# Substitutions in a minibinder against a four helix bundle protein

The target is a four helix bundle protein with this sequence: MSPKGYRKLDAWRKGIEIVEMIYKISKKLPKEERFGLAAQMQRAALSIPSNIAEGYSRGYRKEFQRFCQIALGSCSELETQMIVAKRQKYLSKEEFAKIEDNLDHESRMLMKLIKSLRQKEQST

The binder starts from this sequence: DDRTDRLYEILEGLQEAFEDFQRRVREIKASGGSGTPDELEEAYDEYEKATDRIFEEFEKAVKEAS

A model of the two together, with the target as the first chain:
């Protein structure tokens, strides 16, 4: 197994794209949010691909599943933060929709990956 | 491929910049000093510059590669 094989995973690649999107919009938030909502969004976004990479690199199926579940939780956390940003009117309708579409796609890929890892664990 | 390698570079750079920023913020707040607002703004400015550079270098490299 390649130590960098996680780079070929669609979930990891999409996670990086989400990080890029979040950095672009979080820098638009008011100065008052720099240490609050903006930083929280950045942390949650970075957590997605970072946990995928960490779980994969540990080399055990159960660990990878666990870290994918942590990444999935970060998707939910980020979606909540995005909803808060929308309610504060920090985001346009278009910005919110694009990021939410990407988060939905990421979540679906992570759920499928978790299911696959669970099934193979049971069959051994 | 080149796109995947650049995505990894962005992640590594952003992760490091974010961790450095948060560590510095924690240190400033732990000091509880009278200069805390100025120090926090300085920490943010350095963080913003680091992340701007990461994204600018990425965009430049992609443009030159095409």

All structures and outcomes here are computed predictions rather than measurements, so real binding may differ.

## The middle of the interface and the edge at target Phe35

In the starting binder, Gln15 hydrogen-bonds to target Ser50, Phe21 rests on target Phe35, and Asp52 forms a salt bridge with target Lys27. Is predicted binding diminished in the Q15Y, F21Y, D52W variant?

Yes, greatly, and no reliable complex emerges. Added bulk and the lost charge pair may both matter, but their effects cannot be separated. The starting design remains the template, the best design so far, on which each step builds.

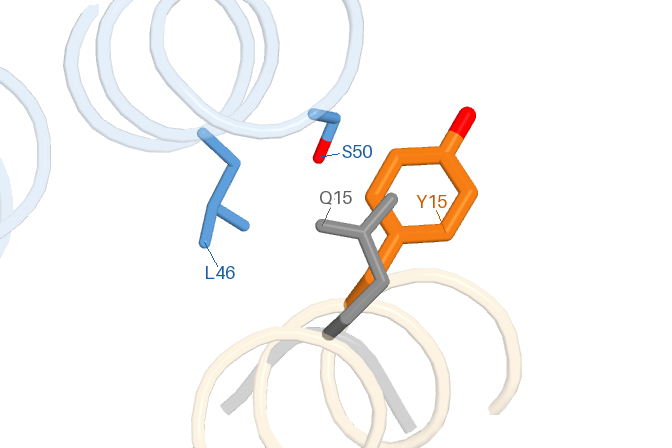
Q15Y near target Leu46 and Ser50, with the old side chain in gray, the new one in orange and target residues in blue. Only one of the repeated predictions is pictured each time, with dashes for its possible hydrogen bonds; only those that persist from model to model count as bonds in the text.

What would you expect Q15V alone, which gives up the hydrogen bond to target Ser50, to do to the strength of binding?

It is predicted to strengthen it. Val15, in the binder's first helix, lies against target Leu46, suggesting that a compact nonpolar side chain suits this spot better than a flexible amide. Q15V joins the template.

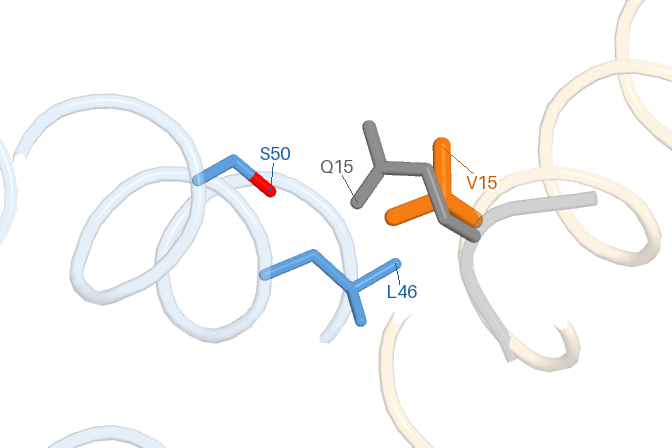
Q15V beside target Leu46 and Ser50.

Binder Lys29, late in the first helix, has no lasting contact with the target. Is the K29R variant expected to keep, gain or lose binding?

It is likely to keep about the same binding. The arginine only grazes target Phe35, probably too lightly to matter, while binder Glu59 comes near the like-charged target Glu20. The template keeps lysine.

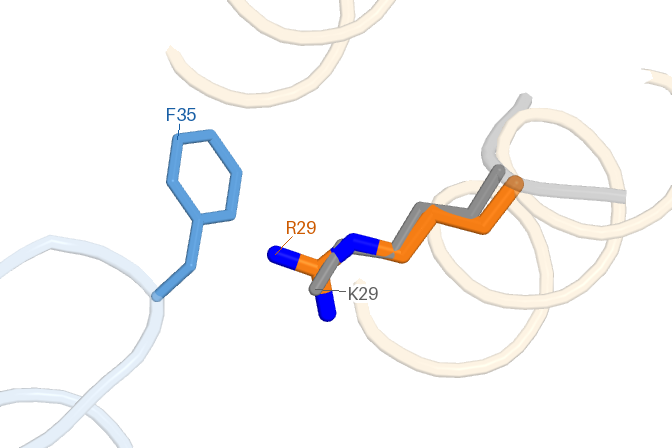
K29R near target Phe35.

Binder Asp5 pairs with target Arg7, binder Phe21 touches target Phe35, and binder Tyr44 lies against target Arg34 and Phe35. Do D5Q, F21I and Y44F together diminish modelled binding?

Yes, severely, leaving the binder without a dependable placement. Losing a salt bridge while reshaping the packing around target Phe35 may be too much, though no single substitution can be blamed. None is kept.

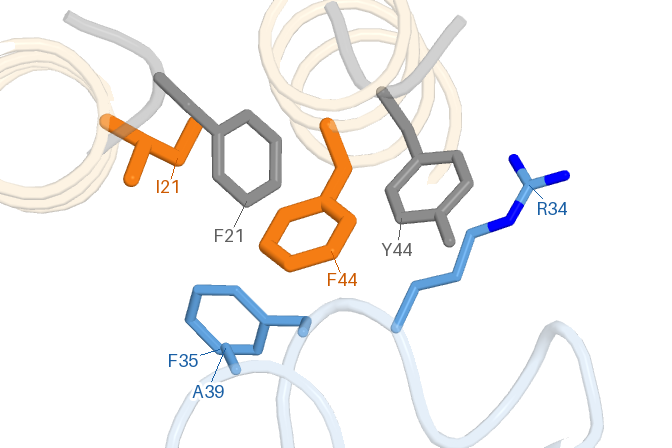
Y44F and F21I with target Arg34, Phe35 and Ala39.

## Around target Tyr23 and Gln42

Phe55, in the binder's second helix, sits against target Glu20 and Tyr23. What should F55L do to predicted binding, if anything?

Probably very little. Leucine reaches the same residues, so an aromatic ring seems unnecessary here. Binder Phe58 takes over from binder Leu7 against target Ile16, binder Glu48 gains a backbone hydrogen bond with target Lys27, and binder Arg3 approaches the like-charged target Arg13. The template is unchanged.

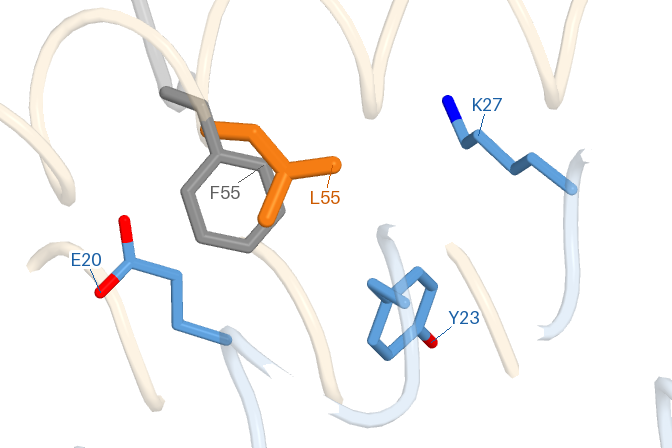
F55L with target Glu20, Tyr23 and Lys27.

Binder Val15 touches target Leu46, while binder Thr51 and Phe55 both meet target Tyr23, with Phe55 also reaching target Glu20. Is the V15H, T51E, F55Y variant expected to keep, gain or lose binding?

It is expected to lose a great deal, and is set aside. With no credible bound structure, the cause is uncertain. All three substitutions put larger, more polar groups at packing positions, where they may be hard to accommodate.

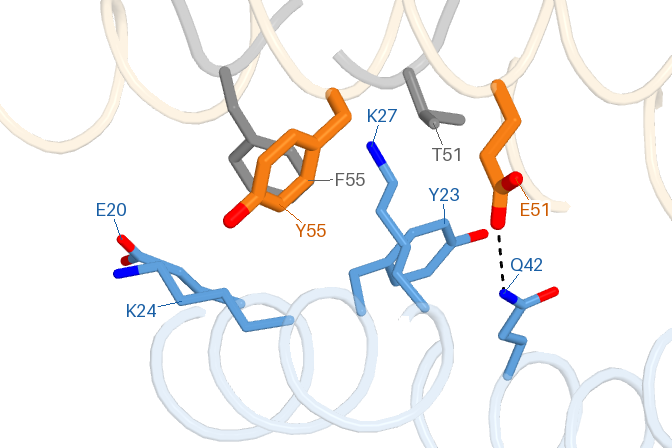
F55Y and T51E among target Glu20, Tyr23, Lys24, Lys27 and Gln42.

On the binder's first helix, Tyr8 covers target Tyr6, Arg7 and Trp12, and binder Phe18 nestles among target Ala39, Gln42, Arg43 and Leu46. Is computed binding diminished by Y8L with F18Y?

Yes, and neither is retained. Binder Leu8 only skims the old partners. Binder Tyr18 keeps its packing and adds a hydrogen bond to the backbone of target Ala39. Elsewhere, binder Thr4 gains target Trp12, but binder Leu7 and Tyr47 lose their packing against target Ile16 and Tyr23, respectively. The lost packing may outweigh the new bond, with either substitution responsible.

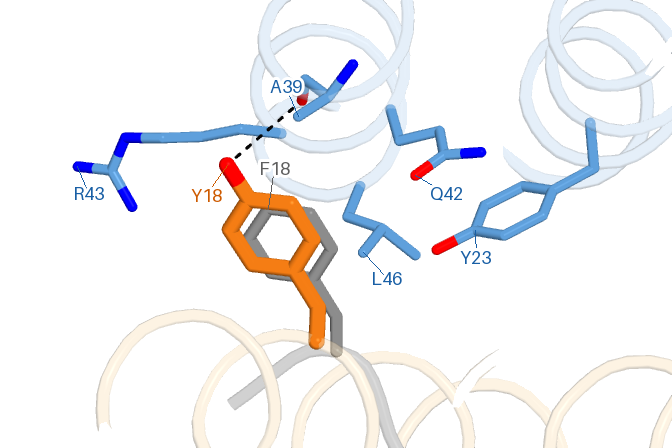
F18Y among target Tyr23, Ala39, Gln42, Arg43 and Leu46.

Binder Gln22, a turn beyond Phe18, just brushes target Ala39 and Arg43. What would you expect Q22L to do to binding?

The prediction is a large weakening, so glutamine stays. The leucine makes no persistent contact with the target, and the loss of such light contacts does not explain so large an effect.

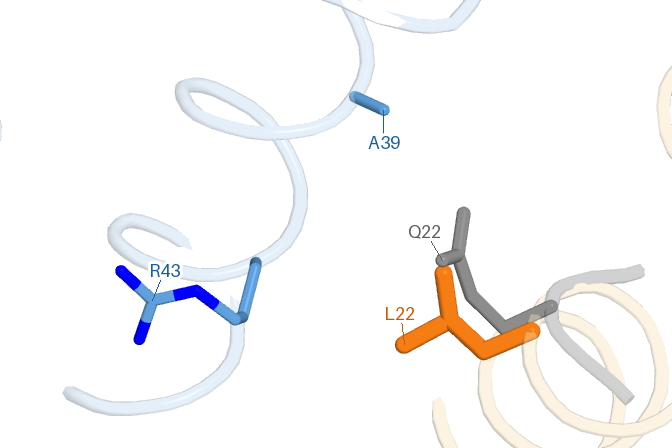
Q22L near target Ala39 and Arg43.

Tyr47, in the binder's second helix, both presses against and hydrogen-bonds to target Tyr23 and Gln42. Should the Y47Q variant keep, gain or lose binding?

It is predicted to lose heavily, with no trustworthy bound arrangement. Glutamine can form hydrogen bonds too, but probably lacks the reach and broad surface of the tyrosine ring. The template keeps Tyr47.

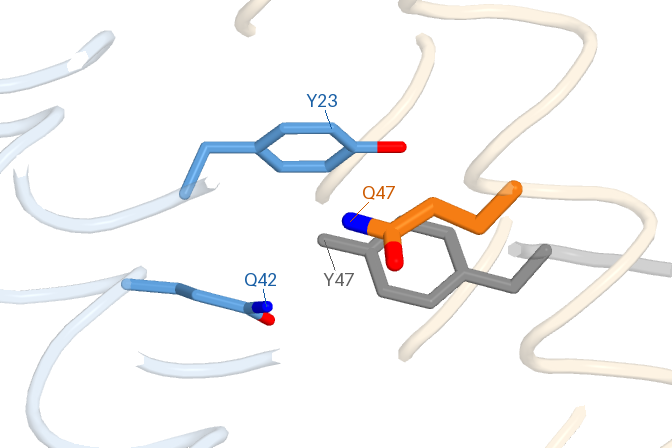
Y47Q with target Tyr23 and Gln42.

## Along the helices, from target Ile16 to Phe35

In the binder's second helix, Asp45 has no regular target partner and Phe58 lightly touches target Glu20. Is predicted binding diminished in the D45N, F58Y variant?

No, it is enhanced, and both substitutions enter the template. Binder Tyr58 settles against target Ile16 and Glu20, while binder Asn45 still has no partner. Binder Thr4 loses its hydrogen bond to target Arg13, binder Leu14 leaves target Tyr23, and binder Glu59 nears target Glu20. The fuller packing at position 58 is a plausible cause, but removing the charge at 45 could also contribute.

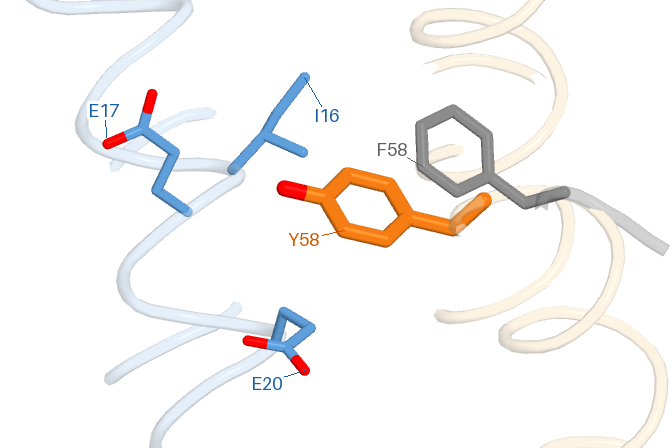
F58Y beside target Ile16, Glu17 and Glu20.

What is F18M likely to do to binding, given that the binder's ring contacts target Ala39, Gln42, Arg43 and Leu46?

It weakens modelled binding, and phenylalanine stays. Methionine loses target Ala39 while keeping the others, and binder Leu11 replaces binder Leu7 against target Ile16. A flexible chain probably fills this site less fully than a flat ring.

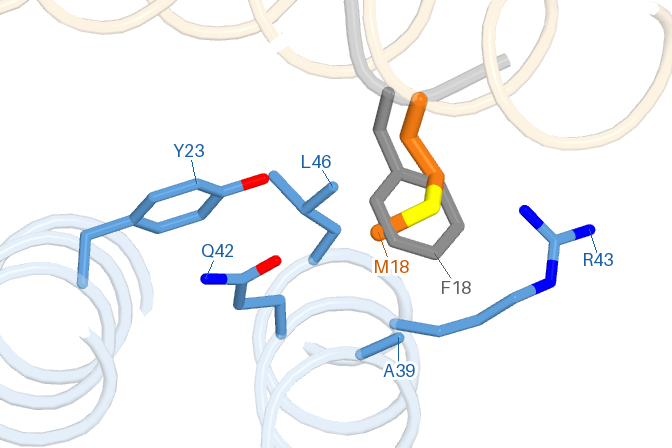
F18M among target Tyr23, Ala39, Gln42, Arg43 and Leu46.

Val25, in the binder's first helix, leans on target Phe35. Is the V25T variant expected to keep, gain or lose binding?

It is expected to keep it. Threonine makes the same contact, probably because it shares valine's branched shape. Without a clear gain, the template retains valine.

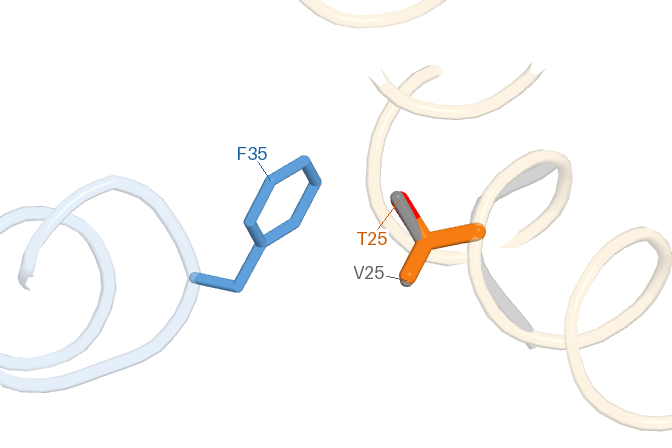
V25T beside target Phe35.

## The basic patch at target Arg7 and the center of the interface

Binder Thr4, early in the first helix, rests against target Arg7, while binder Lys29 and Pro37 have no steady partners on the target. Do T4D, K29R and P37E diminish computed binding?

No, they enhance it, and all three pass into the template. Binder Asp4 keeps the Arg7 contact and forms salt bridges with target Lys8 and Arg13. Binder Arg29 grazes target Phe35, and binder Glu37 finds no lasting contact. Charge pairing is the likeliest reason, since K29R alone changes little, although this step does not separate T4D from P37E.

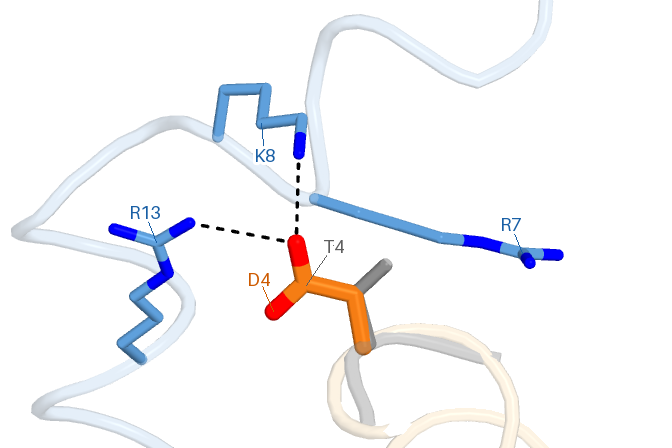
T4D with target Arg7, Lys8 and Arg13.

Binder Asp5 forms a salt bridge with target Arg7, and binder Leu14 now touches target Leu46. What would you expect D5E with L14A to do to binding?

Next to nothing, by the prediction, so the template stands. Binder Glu5 only skims target Arg7, and binder Ala14 scarcely reaches target Tyr23 and Leu46. Binder Tyr8 also loses target Tyr6. Gains elsewhere may compensate: binder Glu48 adds packing and a backbone hydrogen bond with target Lys27, and binder Phe55 reaches target Val19.

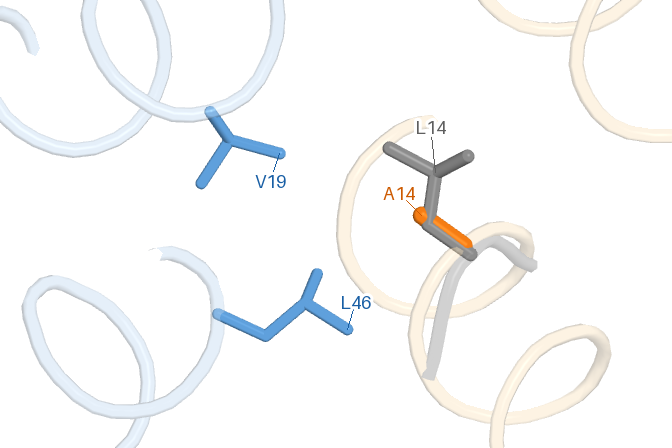
L14A near target Val19 and Leu46.

With binder Leu14 against target Leu46, and binder Tyr47 packed and hydrogen-bonded to target Tyr23 and Gln42, should the L14A, Y47R variant keep, gain or lose binding?

A steep loss is predicted, with no convincing complex, and the pair is dropped. Because L14A is tolerated alongside D5E, suspicion falls on Y47R. Like glutamine, arginine probably cannot reproduce the fit of a rigid ring tipped with a hydroxyl.

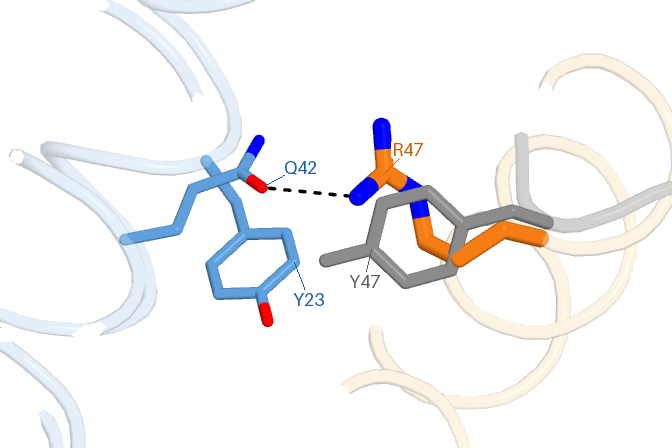
Y47R with target Tyr23 and Gln42.

Binder Phe18 sits among target Ala39, Gln42, Arg43 and Leu46. On the second helix, binder Leu40 meets target Phe35 and binder Glu48 brushes target Lys27. Is predicted binding diminished by F18H, L40E and E48L?

Yes, and none is adopted. Binder His18 holds only target Arg43 and Leu46, binder Glu40 stays against target Phe35, and binder Leu48 lies along target Lys27. Binder Thr51 loses a hydrogen bond to that lysine, while binder Val15 regains target Leu46 and binder Glu41 pairs with target Lys31. A smaller polar ring at 18 and a charge against an aromatic surface at 40 could each contribute.

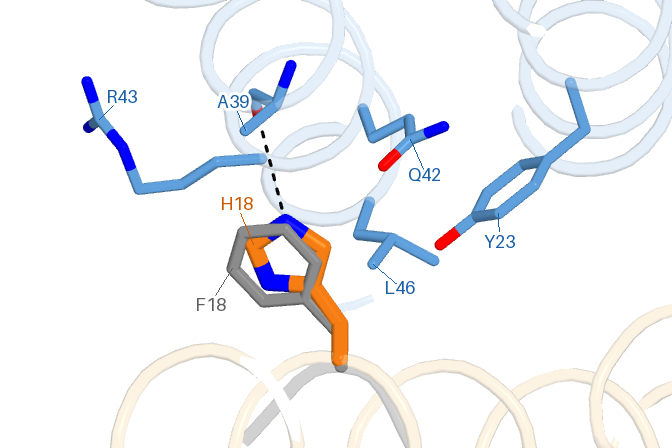
F18H among target Tyr23, Ala39, Gln42, Arg43 and Leu46.

## The whole interface

The best design carries T4D, Q15V, K29R, P37E, D45N and F58Y. It is predicted to bind far better than the start, with a confidently modelled interface.

Its sequence is: DDRDDRLYEILEGLVEAFEDFQRRVREIRASGGSGTEDELEEAYNEYEKATDRIFEEYEKAVKEAS

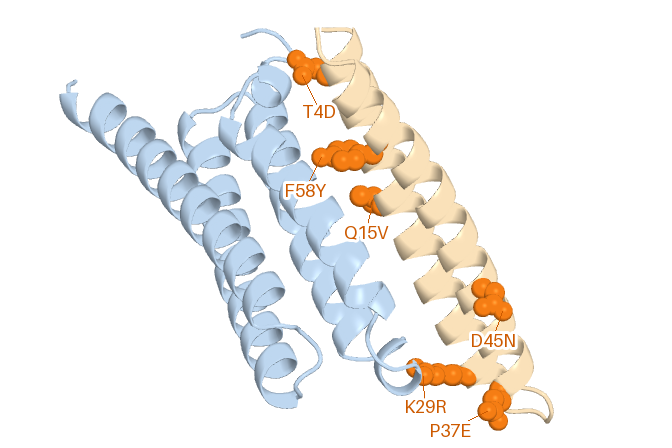
The final complex, with the target in pale blue, the binder in pale orange and side chains that differ from the start as orange spheres.

What does this target want from a binder?

The predictions favor an aromatic center, with binder Phe18 against target Ala39, Gln42, Arg43 and Leu46, and binder Tyr47 bonded to target Tyr23 and Gln42. On one side, binder Leu7, Tyr8 and Leu11 gather around target Trp12. On the other, binder Phe21, Val25 and Leu40 surround target Phe35, with binder Tyr44 on target Arg34.

They also favor acidic binder residues facing the target's basic ones: Asp4 toward Lys8 and Arg13, Asp5 toward Arg7, and Asp52 toward Lys27. Valine is preferred to glutamine at binder position 15, although its contact does not persist in every model, and binder Tyr58 is favored in company with Asn45. Leucine at 55 and threonine at 25 are tolerated.

The predictions argue against replacing binder Phe18 or Tyr47, against leucine in place of the lightly engaged binder Gln22, and against adding bulk or polarity at several packing positions at once.